# Designing a nanobody against a Bacillota protein-tyrosine-phosphatase

Target phosphatase, possibly a single domain: MIKVMFVCHGNICRSPMAEFIMKKLVSDCGLTDEFYIASSATSTEELGNPVYPPARSELAEHSIGCAGKTAVQLRKSDYEKYDYFIGMDTANIRNMNRIF

Starting nanobody: QVQLQESGGGLVQAGGSLRLSCAASGSISNIYYTTWYRQAPGKQREWVATMYKSGSLYYASSVEGRFTLSRDNAKNTVYLQMNSLKPEDTAVYYCNLYYDGEDYWGQGTQVTVSS

Backbone model:
């Protein structure tokens, strides 16, 4: 099983979009049992908020749902739980390095 | 069942102001956010502004600085204060609630800004 964590600042736009797009692609390839896919934030600003409405609309245009997703924080303990951490910009990478 | 009542639309001269209301009825304990959209004749529906349950506010760049969201929790009502209105703001304005994993829509209220 390959475990992937997408990371952005707030976890309401970029990283949730990446998470659900990848989940759709994996499902379309029949590989759902081969991947564990998640996303989280480097900050606390949006914790508990659902995906940003323009992002949710864009996903829906491609028949991709994100129901139930709310922003969660990246934890130091996540470092040993996932195989890949994917930032959406260079600030995400710097902030992940500070957490780990 | 959640029902939405939009109000406050009308005709106003450019530079004027209007306040739109979106009142929700029914059990609404799980509202995630309230969003305003608008649609002008012959155009696609455009996102305008969102207020999260947490109080976080987001605006489209075309309205930022002119439009302000607010809430009266006792009335289960979200307001859109529209200042410095321009003719290009003319549209039917729709209220949307994201509640219990589902979208709910009002009937729309017409806003017309004359030059």
């Amino acid at each position: 099983m390959i475990k992937v964590m997408f990371v952005c600042h707030g976890n309401i736009c970029r990283s949730p979009m990446a998470e659900f797009i990848m989940k759709k692609l994996v499902s379309d390839c029949g590989l759902t049992d081969e991947f564990y896919i998640a996303s989280s934030a480097t900050s606390t600003e949006e914790l508990g908020n659902p995906v940003y409405p323009p992002a949710r609309s864009e996903l829906a245009e491609h028949s991709i749902g994100c129901a139930g997703k709310t922003a969660v924080q990246l934890r130091k303990s996540d470092y040993e739980k996932y195989d890949y951490f994917i930032g959406m910009d260079t600030a995400n990478i710097r902030n992940m390095n500070r957490i780990f | 069942q959640v029902q939405l009542q939009e109000s406050g639309g009308g005709l106003v001269q450019a530079g004027g102001s209007l306040r739109l209301s979106c009142a929700a009825s029914g059990s609404i304990s799980n509202i995630y956010y309230t969003t305003w959209y608008r649609q002008a004749p012959g155009k696609q529906r455009e996102w305008v502004a969102t207020m999260y349950k947490s109080g976080s506010l987001y605006y489209a760049s075309s309205v930022e600085g002119r439009f302000t969201l607010s809430r009266d929790n006792a009335k289960n009502t979200v307001y859109l204060q529209m200042n410095s209105l321009k003719p290009e703001d003319t549209a039917v304005y729709y209220c949307n609630l994201y509640y219990d994993g589902e979208d709910y829509w009002g009937q729309g209220t017409q806003v017309t800004v004359s030059s």

The site on the target combines loop residues I12, E45 to Y52, A67, G68 and T70 with helical residues P53, P54 and R56. It offers proline and tyrosine rings for packing, an acidic E46 and a basic R56.

All structures here are computed, as is every verdict on binding, and none is measured. Each candidate is built from and compared with the reference, the best design so far. Changes are always in the binder, and numbering runs sequentially along each chain rather than following an antibody scheme.

## CDR2 and its neighbors

Problem: How does T50W/Y52L, both in CDR2, affect binding?

Solution: Computed binding goes down sharply. In the reference, binder T50 rests on target P53, while binder Y52 lies against target N49 and P50 and hydrogen-bonds to the backbone of target P50 and Y52. The candidate has no reliable pose. Tryptophan may crowd the site and leucine's side chain cannot hydrogen-bond, but their effects are not separated.

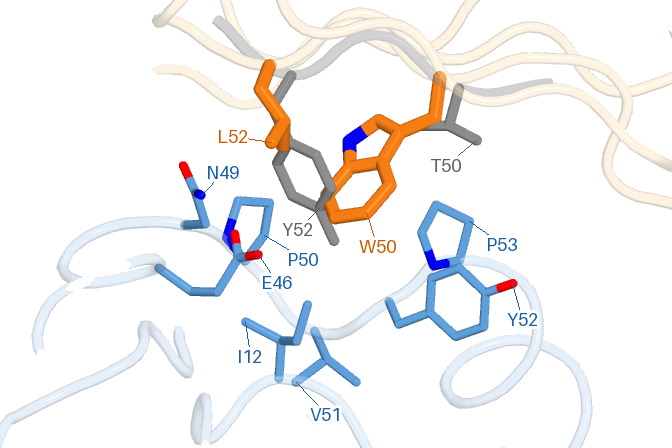
T50W/Y52L near target N49, P50, Y52 and P53, with old side chains gray, new ones orange and target residues blue. Each close-up shows one of several predicted models, with close polar atoms joined by dashes; the text follows the consensus of the predictions, so the two can differ.

Problem: What happens with Y52L/Y58L?

Solution: The candidate is far less likely to bind, by the model. Binder Y58, also in CDR2, normally packs against target I12, E46 and Y52 and hydrogen-bonds to E46. Leucines keep some hydrophobic character but give up the rings and hydroxyls, and no convincing complex emerges.

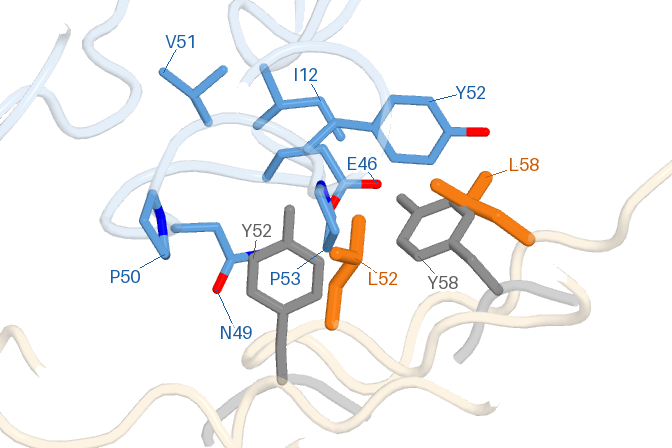
Y52L/Y58L beside target I12, E46, P50 and Y52.

Problem: How does Y33Q/Y52K fare?

Solution: It is strongly disfavored by the calculation. Binder Y33, in CDR1, covers target P50 and P53 and hydrogen-bonds to R56. Flexible polar chains may cover prolines poorly, though the uncertain pose leaves the contribution of each change unknown.

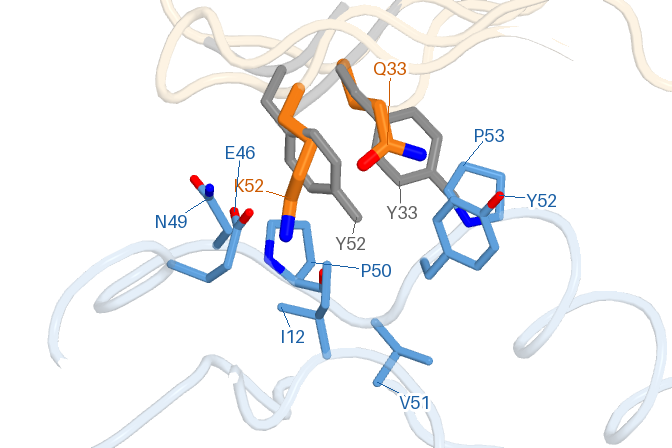
Y33Q/Y52K laid onto the reference pose, near target N49, P50 and P53.

Problem: What does Y58T do alone?

Solution: Predicted binding is greatly reduced, and the binder's placement becomes uncertain. Threonine keeps a hydroxyl but is probably too short to reach target E46 or to fill the space beside target I12 and Y52.

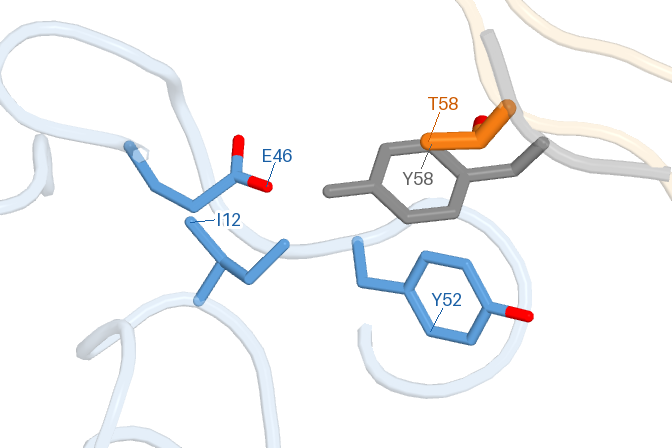
Y58T with target I12, E46 and Y52.

Problem: And Y52R?

Solution: This change is predicted to impair binding severely, leaving no dependable pose. Arginine can donate hydrogen bonds, but apparently cannot reproduce the way tyrosine fits against target P50 while reaching the loop's backbone.

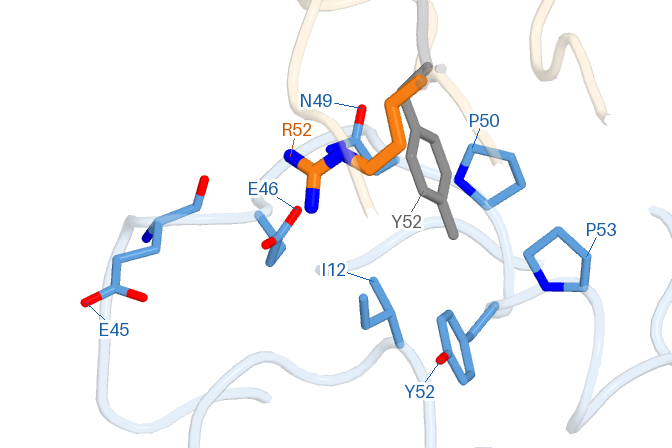
Y52R laid onto the reference pose, near target E46, N49, P50 and Y52.

Problem: What is the effect of S54T in CDR2?

Solution: Computed binding goes up. Serine hydrogen-bonds to target N49, and threonine keeps that bond while also packing against the same residue. Its extra methyl group plausibly accounts for the gain. The candidate becomes the reference, so S54T is carried forward.

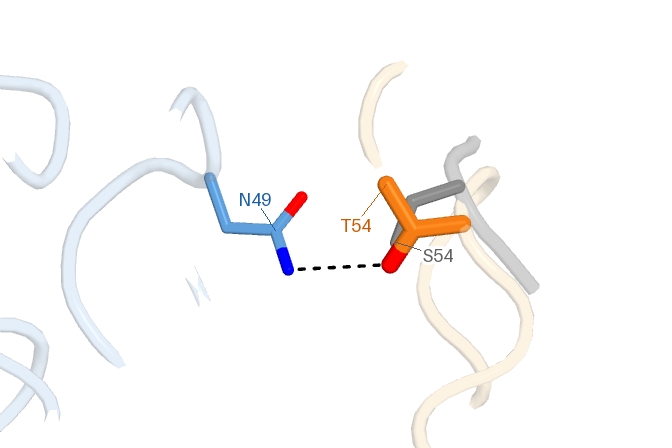
S54T next to target N49.

## Around the target's prolines and R56

Problem: How does Y98R, in CDR3, compare?

Solution: Predicted binding is reduced. Tyrosine lies against target P50 and R56. Arginine still touches R56 but loses the proline contact and brings positive charges together, which probably adds repulsion.

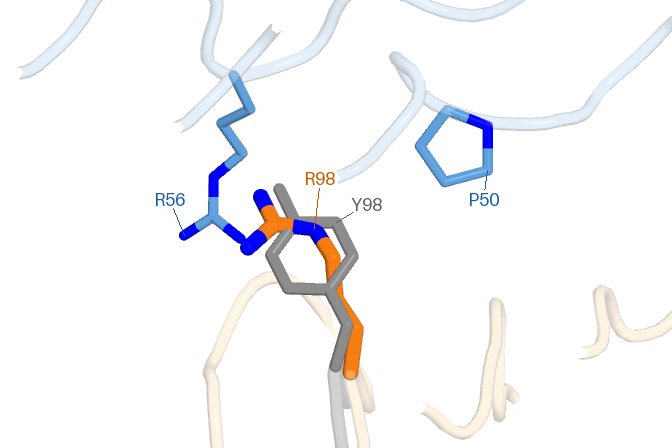
Y98R with target P50 and R56.

Problem: What follows from Y32M/Y33P in CDR1?

Solution: Predicted binding is essentially unchanged, and the reference stays. Binder Y32 touches target P50, whereas methionine finds no lasting contact. Proline at binder position 33 keeps P50 but gives up target P53 and the hydrogen bond to R56. These losses do not explain the level outcome, which suggests that neither tyrosine is essential.

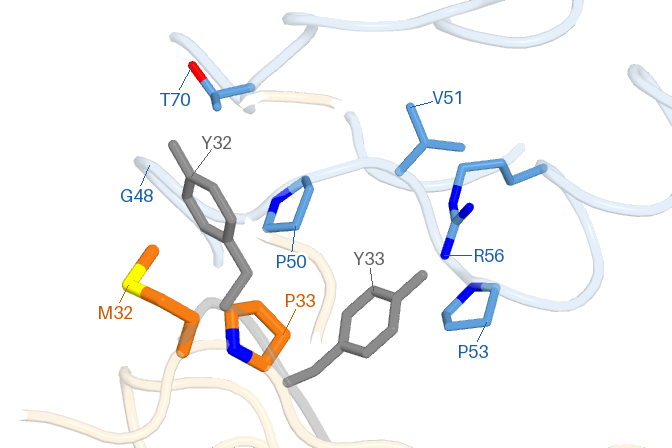
Y32M/Y33P near target P50, P53 and R56.

Problem: With S54T in place, how does Y52R/Y58L perform?

Solution: Computed binding drops steeply. In this reference, both binder tyrosines touch target I12 and retain their hydrogen bonds, to the loop backbone and E46 respectively. Without them the model cannot settle on a pose, consistent with the earlier replacements at these positions.

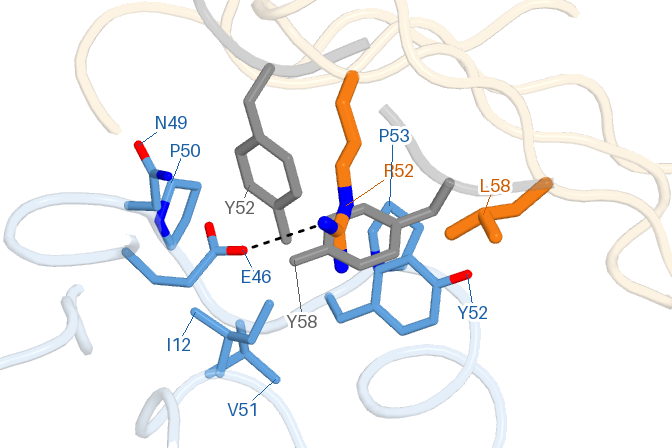
Y52R/Y58L beside target I12, E46, P50 and Y52.

Problem: What about T35I/Y58H, spanning CDR1 and CDR2?

Solution: The pair is disfavored by the calculation. Isoleucine packs against target P53, which binder T35 only grazes. Histidine preserves the hydrogen bond to target E46 and the contact with target Y52, but loses I12. The smaller ring may fill this space less well, although neither change is tested alone.

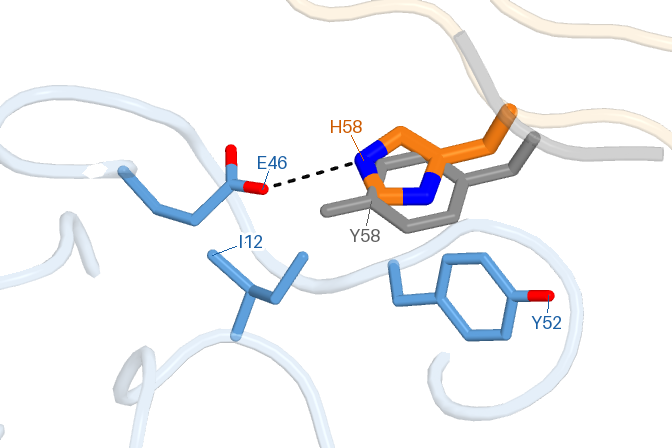
Y58H with target I12, E46 and Y52.

Problem: How does I28V/Y32L, both in CDR1, turn out?

Solution: The candidate is more likely to bind, by the model. Binder position 28 makes no persistent target contact with either side chain, and leucine at 32 sits on target P50 as tyrosine does. The contacts do not explain the gain, and neither change can be credited alone. Both join the reference.

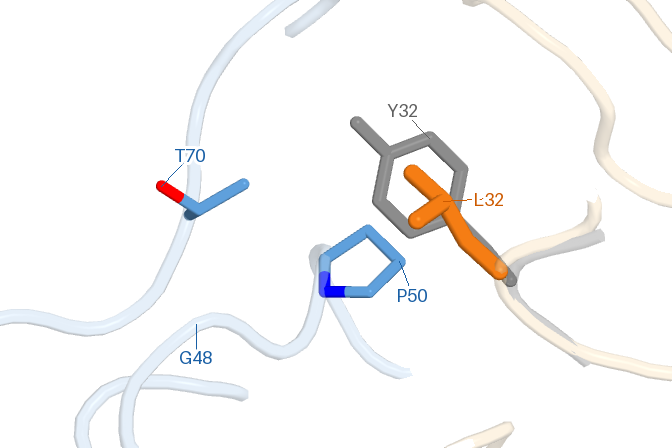
Y32L near target G48, P50 and T70.

## CDR3 and the rest of the binding face

Problem: Does Y99L in CDR3 make a difference?

Solution: Computed binding stays about level. Neither tyrosine nor leucine here contacts the target consistently, which probably explains the tolerance. The reference is retained.

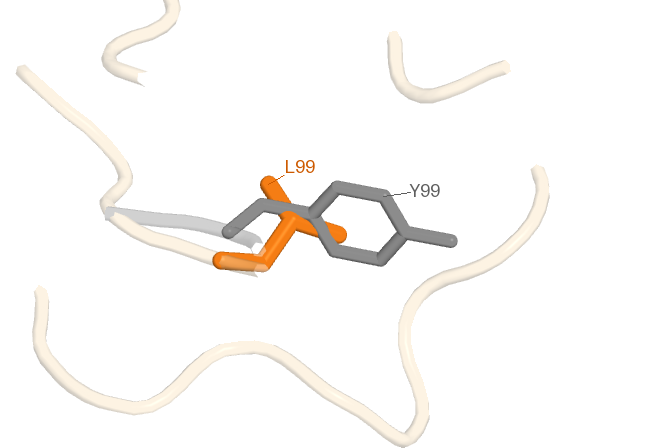
Y99L, with no target residue close enough to be drawn.

Problem: What does S56G/Y98I do?

Solution: It is predicted to impair binding heavily. Glycine removes the CDR2 hydroxyl that bonds to target E46, and isoleucine replaces the ring lying on target P50 and R56. Either loss could matter, and no trustworthy pose remains to help distinguish them.

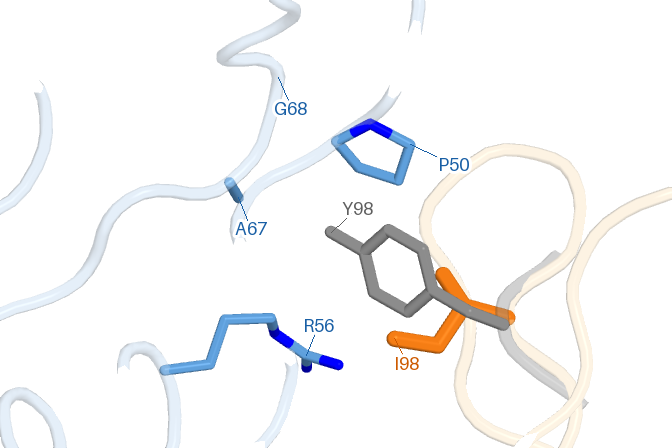
Y98I laid onto the reference pose, near target P50, R56 and G68.

Problem: How does Y98E/D103Y, both in CDR3, fare?

Solution: Predicted binding is much reduced. Binder D103 forms a salt bridge with target R56, whereas tyrosine there only packs against R56 and A67. Glutamate at binder position 98 hydrogen-bonds to the backbone of target G68 but loses the packing on P50 and R56.

Elsewhere, binder T35 gains contact with target P53, and binder N96 a hydrogen bond to R56. Evidently these additions do not make up for the lost ring and salt bridge.

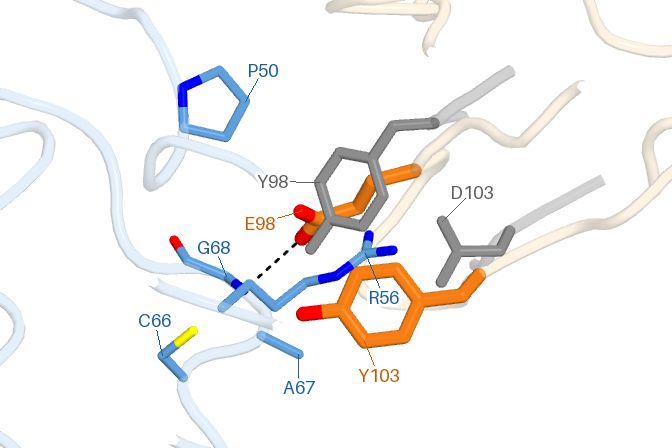
Y98E/D103Y with target P50, R56, A67 and G68.

Problem: What is the result of Y52Q?

Solution: The candidate is much less likely to bind, by the model, and its pose is unresolved. Glutamine can hydrogen-bond but lacks a ring to lay against target I12, N49 and P50. Together with the other replacements, this suggests that the position needs tyrosine's shape as well as its hydroxyl.

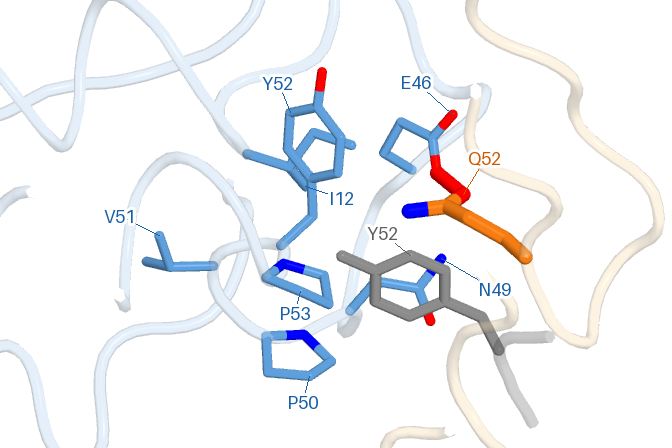
Y52Q near target I12, N49, P50 and Y52.

Problem: What about T50V?

Solution: Predicted binding is about the same, so the reference stands. Valine resembles threonine in shape and likewise rests on target P53, suggesting that the hydroxyl contributes little here.

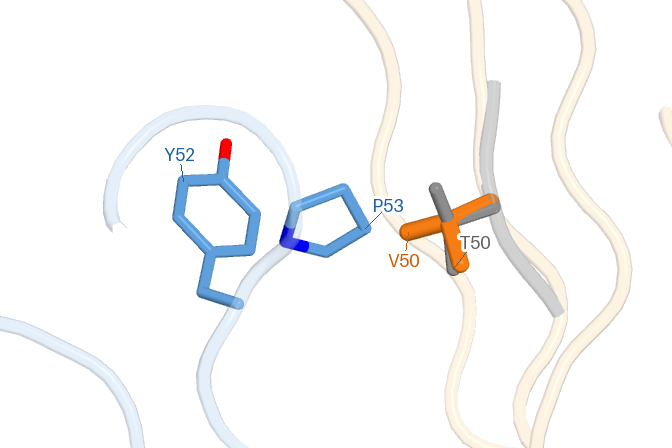
T50V beside target Y52 and P53.

Problem: How does Y33M/Y99L compare?

Solution: The pair is predicted to improve binding and becomes the reference. Methionine keeps the packing on target P50 and P53 without the hydrogen bond to R56. Binder L99 remains out of steady contact, while binder Y98 gains a hydrogen bond to the backbone of target G68.

Since Y99L alone makes little difference to the same reference, Y33M is the likely source of the gain. Its flexible nonpolar chain may fit the prolines while letting binder Y98 settle.

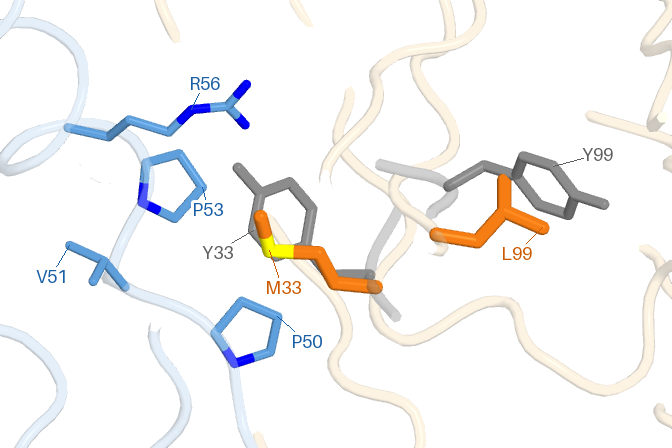
Y33M/Y99L with target P50, P53 and R56.

## The whole interface

The best design carries I28V/Y32L/Y33M/S54T/Y99L. Its predicted binding is far better than that of the starting nanobody, and its interface is modelled with confidence.

Final nanobody: QVQLQESGGGLVQAGGSLRLSCAASGSVSNILMTTWYRQAPGKQREWVATMYKTGSLYYASSVEGRFTLSRDNAKNTVYLQMNSLKPEDTAVYYCNLYLDGEDYWGQGTQVTVSS

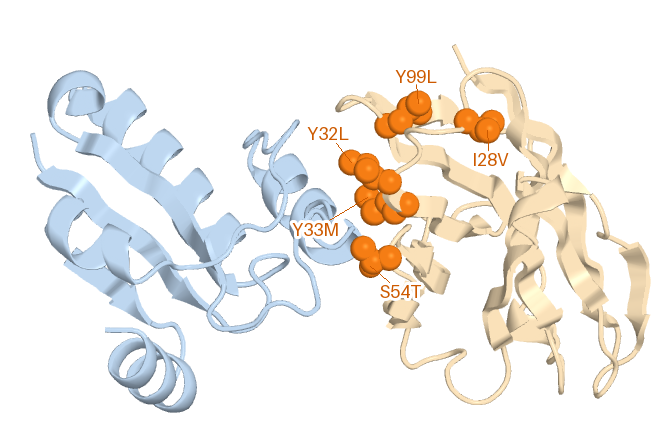
The final complex, with the target pale blue, the binder pale orange and side chains that differ from the start shown as orange spheres.

The predictions favor tyrosines at binder positions 52 and 58, which combine packing with hydrogen bonds to the target's loop backbone and E46. Every candidate replacing either has reduced computed binding. Beside them, threonine is preferred to serine at binder position 54, against target N49. Binder S56 also bonds to target E46, and framework W47 lies on target Y52 and P54, though neither is tested alone.

Over target P50 and P53, the favored design places nonpolar binder L32 and M33, with compact T35 and T50 alongside. Valine serves about as well at binder position 50. At target R56, the calculation favors keeping aromatic Y98 and acidic D103 together on the binder. By these predictions, a design should avoid positive charge beside target R56, shorter or nonaromatic substitutes for the CDR2 tyrosines, and trading the CDR3 ring and salt bridge for other contacts.